# Side-chain edits in a minibinder against a bacterial PilZ domain-containing protein

The site on this bacterial PilZ domain-containing protein posed a mixed chemical problem. Nonpolar helical surface lay alongside arginine-bearing segments and polar strands, so the 84-residue minibinder had to accommodate both greasy and charged groups. All structures and outcomes here were computed, and none was measured in a laboratory.

Target sequence: MAIPQGRRQYSRTSVKWPVTLLTSQDKTEGETENVSPTGVFISCTVVPLSEGSLRLVIKVPGHQPINVAGKVVWSKVLNPNKGAPSFGVGVQFTKISENDSHFLREVILKRYGKMINRLIA

Starting binder: NEKEEAFEEPFEEVSKVKNLESVLKVIEKAAKKAKKNGMSKKETLLFVRIFLYIGFSLNFVNSEEEEEKEIDKQVKKVEKALSQ

Computed backbone of the complex, before any changes:
């Protein structure tokens, strides 16, 4: 079994799905970095201007798109020295169906279950 | 397989709870059981950290930086509890 060398060797399991961020005025394309039943971390090239609800359409391979409402709870600049900056955006869901929330929970638990099995083996 | 069994039940329990405090209780119970069953301190703390990531992933309210600080804090608390 490999022994971890530092506290940042393990982090949230990456989940990279295309996502469309919708406000009343703008439509922006991004990619999830991780997901949860209550929120999502997204990388995108523009931080959406929020004058109301932010809607997300998360495009899940092999699954119907997940449509949710949310609000930005944090943001940060990614790769500031690489020309056009990109942004990391944390979005907390304010409206999500029970079925979609359950699906996201199962995705997380399945990926961590695989990680645990690898570490035991 | 005792190592797998020590964390199989807590994995199911973590998947069912809806708040961080409940996740932390499940994790501490699992860590004590794993140590009792002969898991090394290093292995036990690795699983604790992974389960904390699961619990925080299920409760998305903090930035990654704040989350890492809280996880480090909780790992230290479990480590102290195991050294009694």
């Amino acid at each position: 079994m490999a022994i971890p060398q530092g506290r940042r060797q393990y982090s949230r399991t990456s989940v990279k799905w295309p996502v469309t961020l919708l406000t009343s005025q703008d439509k922006t394309e991004g990619e999830t970095e991780n997901v949860s039943p209550t929120g999502v971390f997204i990388s995108c090239t523009v931080v959406p201007l929020s004058e109301g609800s932010l809607r997300l359409v998360i495009k899940v391979p092999g699954h119907q798109p997940i449509n949710v409402a949310g609000k930005v709870v944090w943001s940060k600049v990614l790769n500031p020295n690489k020309g056009a900056p990109s942004f990391g955006v944390g979005v907390q869901f304010t409206k999500i169906s029970e079925n979609d929330s359950h699906f996201l929970r199962e995705v997380i638990l399945k990926r961590y279950g695989k990680m645990i099995n690898r570490l035991i083996a | 397989n005792e190592k797998e069994e020590a964390f199989e039940e807590p994995f199911e329990e973590v998947s069912k709870v809806k708040n961080l405090e409940s996740v932390l209780k499940v994790i501490e119970k699992a860590a004590k059981k794993a140590k009792k069953n002969g898991m090394s301190k290093k292995e036990t703390l690795l699983f604790v950290r992974i389960f904390l990531y699961i619990g925080f992933s299920l409760n998305f309210v903090n930035s990654e930086e704040e989350e890492e600080k809280e996880i480090d804090k909780q790992v230290k608390k479990v480590e102290k509890a195991l050294s009694q």

Each round edited the reference, meaning the best design so far, and was compared with it. Residues belong to the binder unless assigned to the target.

## Round 1

Against the target, V to Q at position 17, F to I at 60 and D to H at 72 made for a worse predicted binder. Loop residue V17 had no stable contact, F60 had grazed target R12, and D72 had formed a salt bridge with target R7. Losing that charge may have mattered, but the variant had no reliable pose and the edits could not be separated.

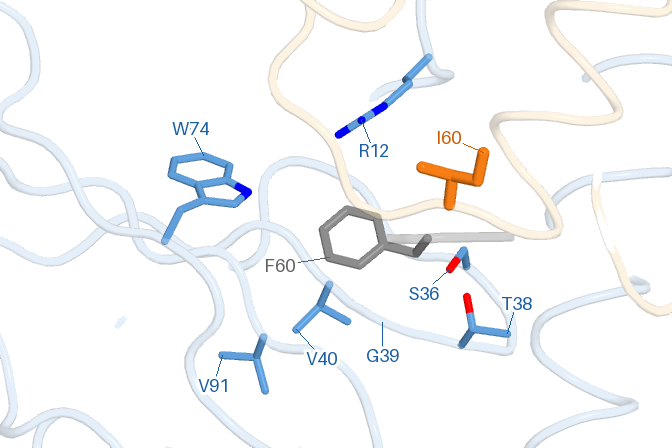
F to I at position 60 near target R12, S36 and T38, with the old side chain gray, the new one orange and target residues blue. Each close-up shows one of several predicted models, with close polar atoms joined by dashes; some don't hold up in repeat predictions, and the text doesn't count them.

## Round 2

The combined effect of E to V at position 43, I to S at 50 and I to V at 54 was to lower predicted affinity. In helix 3, E43 had met target M1, I50 target M115, I116 and L119, and I54 target Y112. No dependable pose emerged. Shrinking both isoleucines plausibly weakened a nonpolar patch, although no edit was isolated.

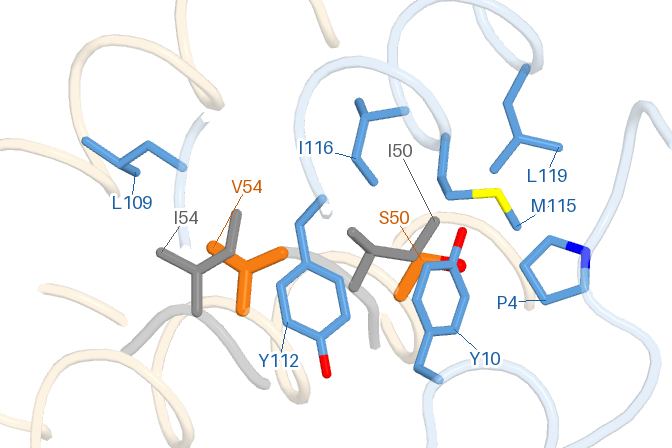
I to S at position 50 and I to V at 54, with target Y112, M115, I116 and L119.

## Round 3

F to L at position 47 appeared beneficial to predicted binding, and the variant became the reference. This helix 3 residue kept its contact with target I116 and exchanged target I120 for L119. A smaller aliphatic side chain may have fitted that helix better, even though contacts elsewhere with target I3, R7 and R12 were lost.

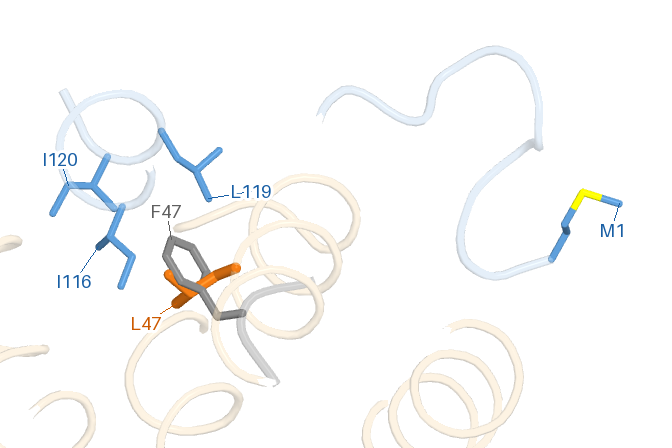
F to L at position 47, with target I116, L119 and I120.

## Round 4

With L to F at position 46 in place, predicted binding fell sharply. L46 had rested against target Y10 and L119, whereas the variant could not be placed with confidence. Phenylalanine preserved hydrophobicity, so its bulk or flat shape was the likelier difficulty.

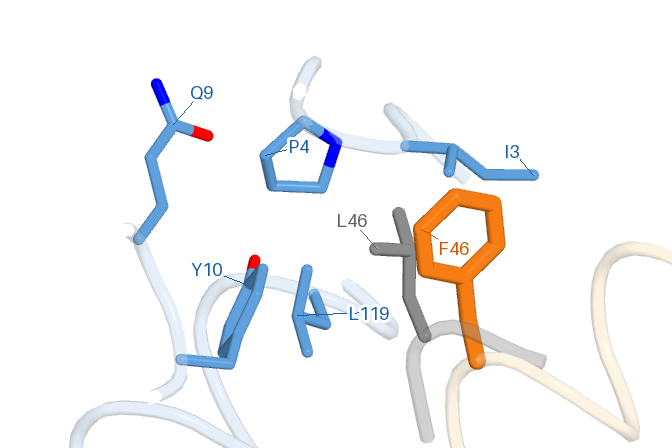
L to F at position 46, with target Y10 and L119.

## Round 5

F to Y at position 7 made for a weaker binder in the prediction. The loop residue still met target I120 and also reached I116, while S57 lost target I108. The added hydroxyl may have been poorly suited to these nonpolar neighbours.

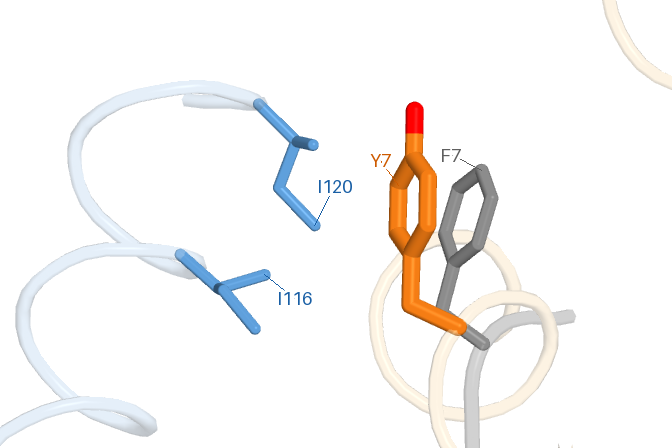
F to Y at position 7, with target I116 and I120.

## Round 6

Together, F to Y at position 11, V to P at 61 and E to M at 67 greatly lowered predicted affinity. F11 had lain against target L109, G113 and I116, the V61 backbone had hydrogen-bonded to target W74, and E67 had paired with target R12. Methionine could not retain that salt bridge, but no reliable pose remained and the cause was unresolved.

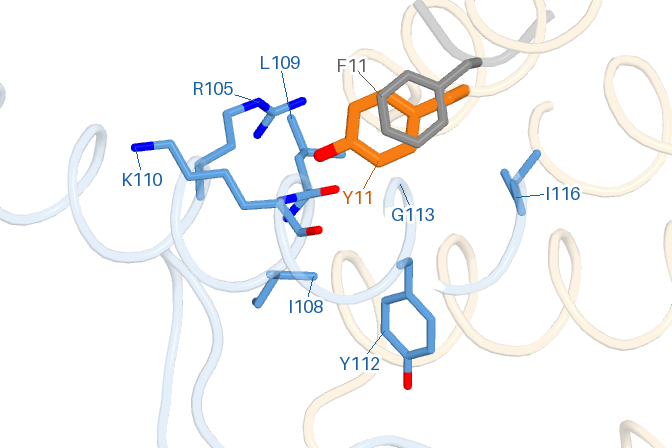
F to Y at position 11, laid onto the earlier pose, with target L109, G113 and I116.

## Round 7

E to K at position 67 appeared detrimental to modelled binding. The helix 4 glutamate had formed a salt bridge with target R12, whereas lysine only brushed target T13 and N34. Y53 and S57 also lost contacts with that arginine. Despite gains elsewhere, the result suggested a preference for negative charge here.

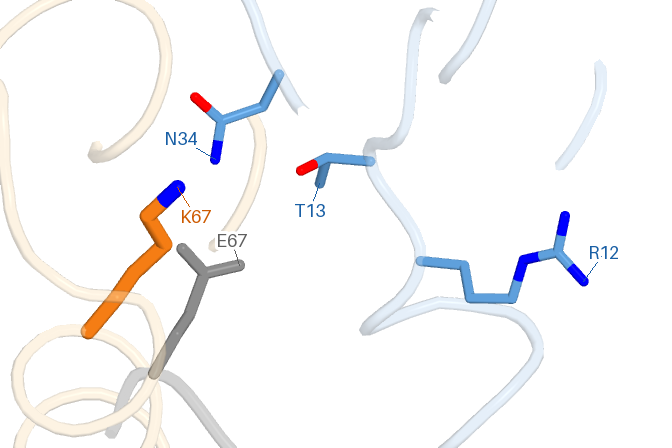
E to K at position 67, with target R12, T13 and N34.

## Round 8

With Y to N at position 53, predicted binding stayed about level, and the reference was retained. Tyrosine had contacted target Y10, S11, R12 and Y112 and hydrogen-bonded to the target Y10 backbone. Asparagine kept that bond, added one to the target R12 backbone and still met target S11 and Y112. Polar bonding may have offset the lost ring.

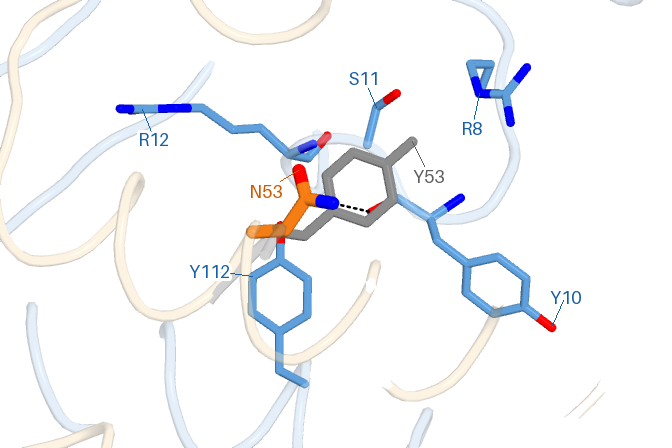
Y to N at position 53, with target Y10, S11, R12 and Y112.

## Round 9

F to E at position 56 made for a far worse predicted binder. F56 had only skimmed target R12, and the variant had no credible pose, although an acid might have seemed a natural partner for arginine. The contacts did not explain this; the ring may have supported the binder's own fold.

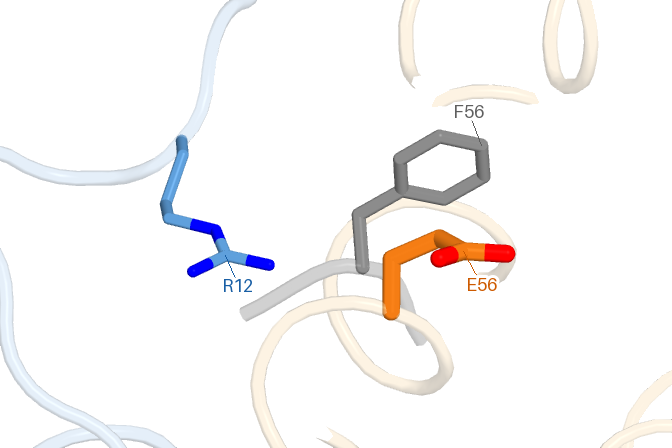
F to E at position 56, with target R12.

## Round 10

The joint effect of L to F at position 58, E to A at 66 and E to K at 79 was a steep drop in predicted affinity. L58 had nestled among target P37, R105 and I108, E66 had no lasting contact, and E79 had met target M1. No reliable pose was found. Crowding at position 58 was possible, but so was an effect of the charge changes.

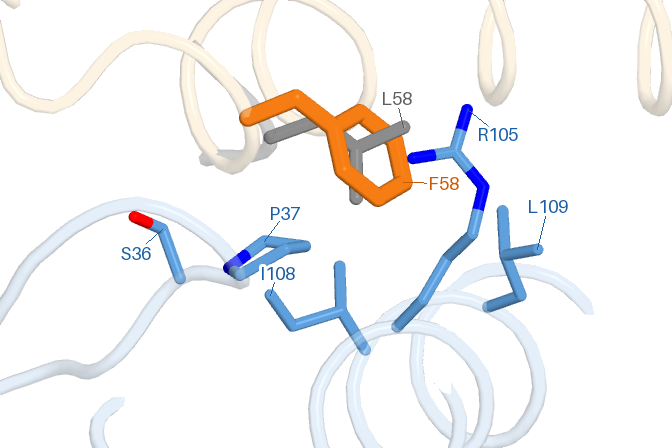
L to F at position 58, laid onto the earlier pose, with target P37, R105 and I108.

## Round 11

K to P at position 3 appeared beneficial to computed binding and was carried forward. Both residues lay against target I120. Elsewhere, M39 gained target L119 and E64 gained target N34 and F41, while V61 lost target G39. Proline may have stiffened the N-terminal loop while offering an uncharged surface to the isoleucine.

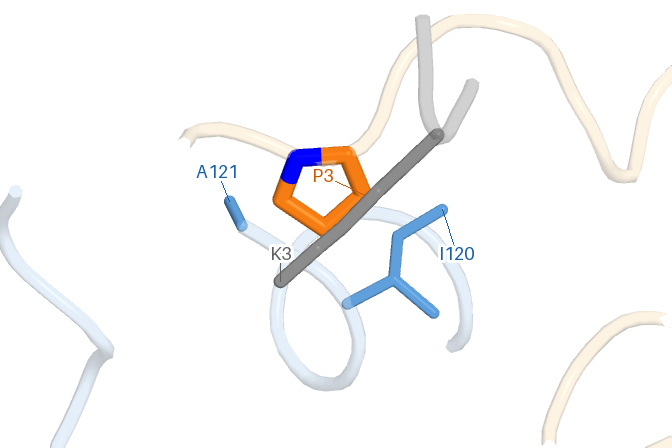
K to P at position 3, with target I120 and A121.

## Round 12

With E to K at position 4, predicted binding fell steeply. The glutamate had grazed target I120, and lysine made no persistent contact. M39, L47 and I50 lost contacts with target L119, I116 and Y112, respectively, while F56 and F60 gained backbone bonds to target R12. This suggested a shifted pose, which the local contacts did not explain.

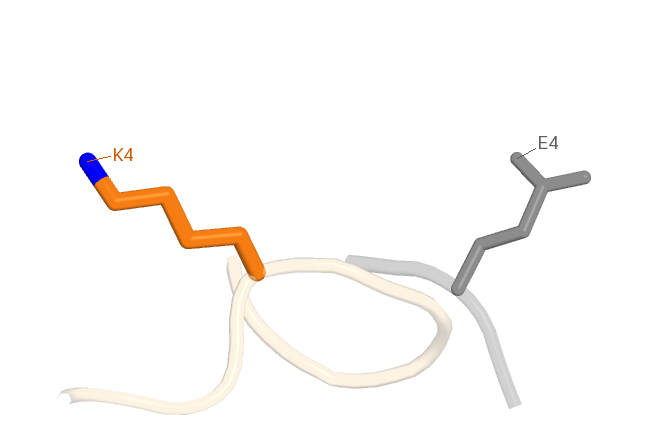
E to K at position 4, with the old binder laid onto the new pose and no target residue close enough to draw.

## Round 13

V to P at position 61 made for a poorer predicted binder. V61 had no stable contact in this reference, and proline only brushed target T38, G39 and V91. F56 and F60 again gained backbone bonds to target R12. Proline may have reshaped the loop, but the contacts offered no clear reason for the decline.

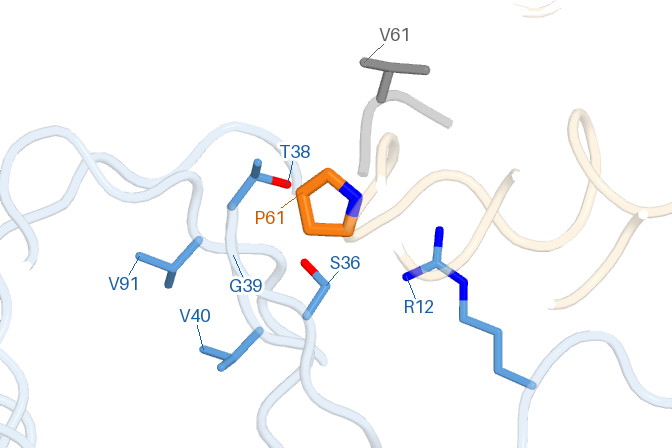
V to P at position 61, with the old binder laid onto the new pose, near target T38, G39 and V91.

## Round 14

In combination, F to Y at position 11, L to E at 46 and N to Q at 62 lowered predicted affinity greatly. Y11 kept the phenylalanine's contacts and added hydrogen bonds to the backbone of target L109 and G113. E46 still met target Y10 and L119 and reached target R8, Q62 remained peripheral, and E64 lost target N34 and F41. Placing a charge in the leucine's nonpolar setting may have been costly, but that edit was not isolated.

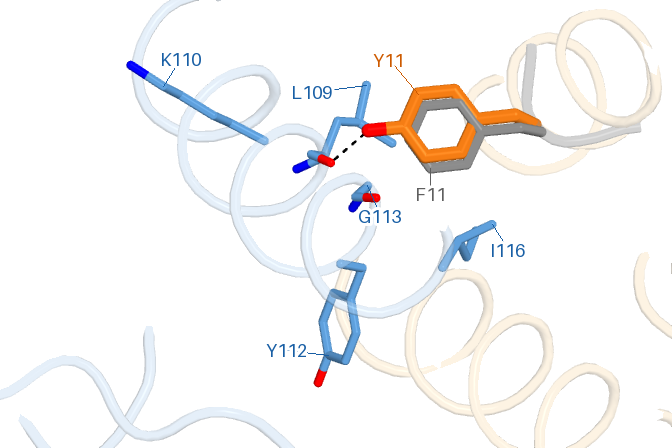
F to Y at position 11, with target L109, G113 and I116.

## Round 15

E to L at position 64 appeared strongly detrimental to predicted binding. E64, in helix 4, had hydrogen-bonded to target N34 and leaned on target F41. The variant yielded no trustworthy pose. Leucine could offer nonpolar surface but no side-chain hydrogen bond, suggesting that the carboxylate mattered.

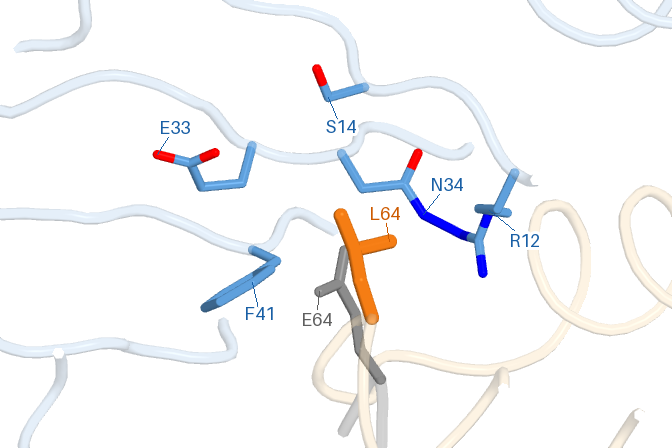
E to L at position 64, with target R12, N34 and F41.

## Round 16

With E to K at position 4, S to D at 22 and V to P at 61 in place, predicted binding rose, and all three were carried forward. K4 now lay against target I120 and made a backbone hydrogen bond to target N117, while the previously unengaged position 61 bonded through its backbone to target W74. Position 22, in helix 2, made no steady contact before or after.

The edits at 4 and 61 had each fared worse alone on the same reference. D22 may have acted indirectly, or the edits may have depended on one another; none could be credited individually.

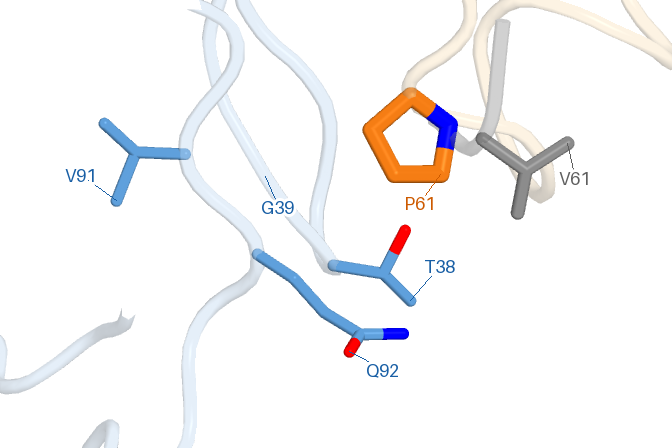
V to P at position 61, with target T38, G39, V91 and Q92.

## Round 17

F to Y at position 11, E to A at 43 and N to Q at 62 made for a much worse predicted binder. Y11 kept target L109 but lost G113 and I116, A43 loosened the contact with target L119, and Q62 lost a slight touch on target W74. E2 and K4 also lost their bonds to target N117. Every variant containing Y11 had fared badly, though always alongside other edits.

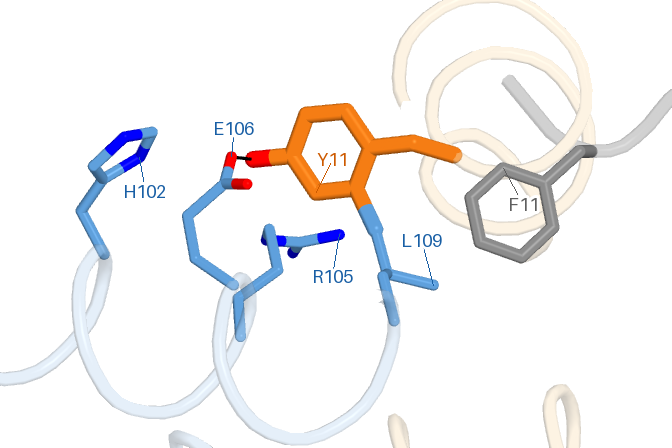
F to Y at position 11, with the old binder laid onto the new pose, near target R105, E106 and L109.

## Round 18

The effect of I to T at position 54 was to lower predicted affinity sharply. I54 had rested on target Y112, and the variant had no dependable pose. Threonine kept the branching but was smaller and more polar. Consistent with the valine in round 2, the target ring seemed to need a full-sized nonpolar partner.

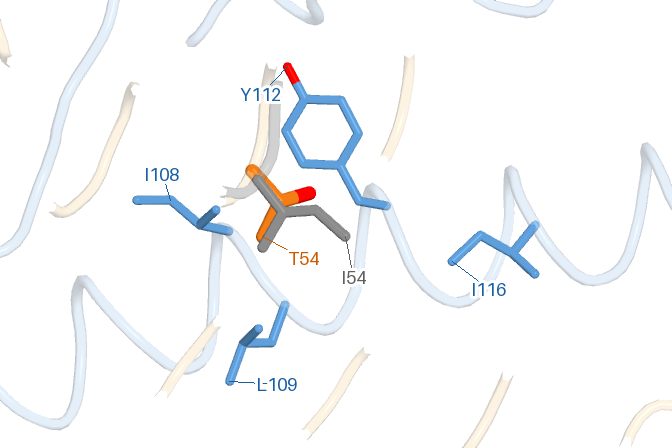
I to T at position 54, laid onto the earlier pose, with target I108, L109, Y112 and I116.

## Round 19

E to L at position 8 appeared highly detrimental to predicted binding. The helix 1 glutamate had no stable contact, and leucine reached target I120. However, E2 and K4 lost their backbone bonds to target N117, and P3 lost target I116. The new contact may have come at the price of displacing the N-terminal loop.

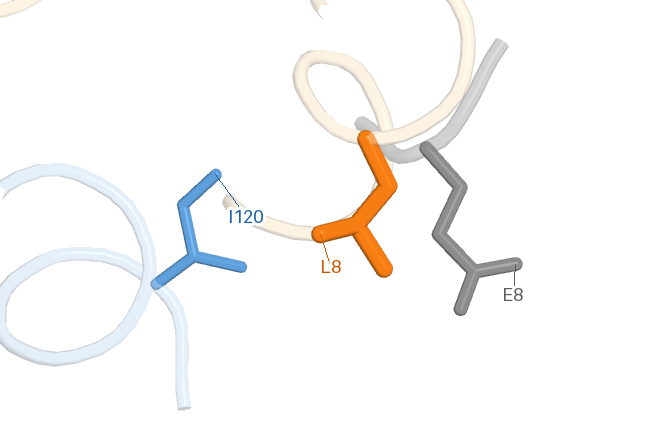
E to L at position 8, with the old binder laid onto the new pose, near target I120.

## Final design and target preferences

The best design came from round 16. It carried K to P at position 3, E to K at 4, S to D at 22, F to L at 47 and V to P at 61. It was predicted to bind far better than the start, with a confidently modelled interface.

Final binder: NEPKEAFEEPFEEVSKVKNLEDVLKVIEKAAKKAKKNGMSKKETLLLVRIFLYIGFSLNFPNSEEEEEKEIDKQVKKVEKALSQ

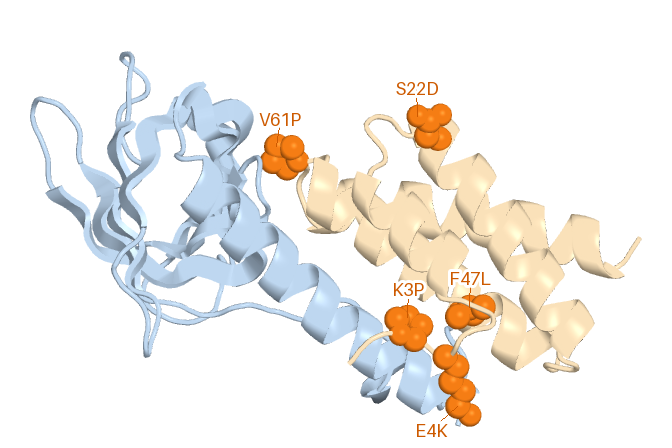
The final complex, with the target pale blue, the binder pale orange and side chains that differ from the start as orange spheres.

The predictions favored a closely fitted nonpolar face against the target surface from I108 to I120, supplied by F7, F11, L46, L47, I50, I54 and L58. Leucine was preferred to phenylalanine at both 46 and 47, and isoleucine to threonine at 54. Beside this face, they favored acids at 64 and 67, facing target N34 and R12, while position 53 accepted either tyrosine or asparagine. Proline suited position 3, whereas K4 and P61 were favored only together and with D22.

The predictions argued against added polarity at 7 and 54, an acid at 56, leucine at 8 or 64 and positive charge at 67. Tyrosine at 11 remained suspect but was never tested alone. New contacts often accompanied weaker predicted binding, so the edits to favor were those that also kept the nonpolar face and the N-terminal loop seated.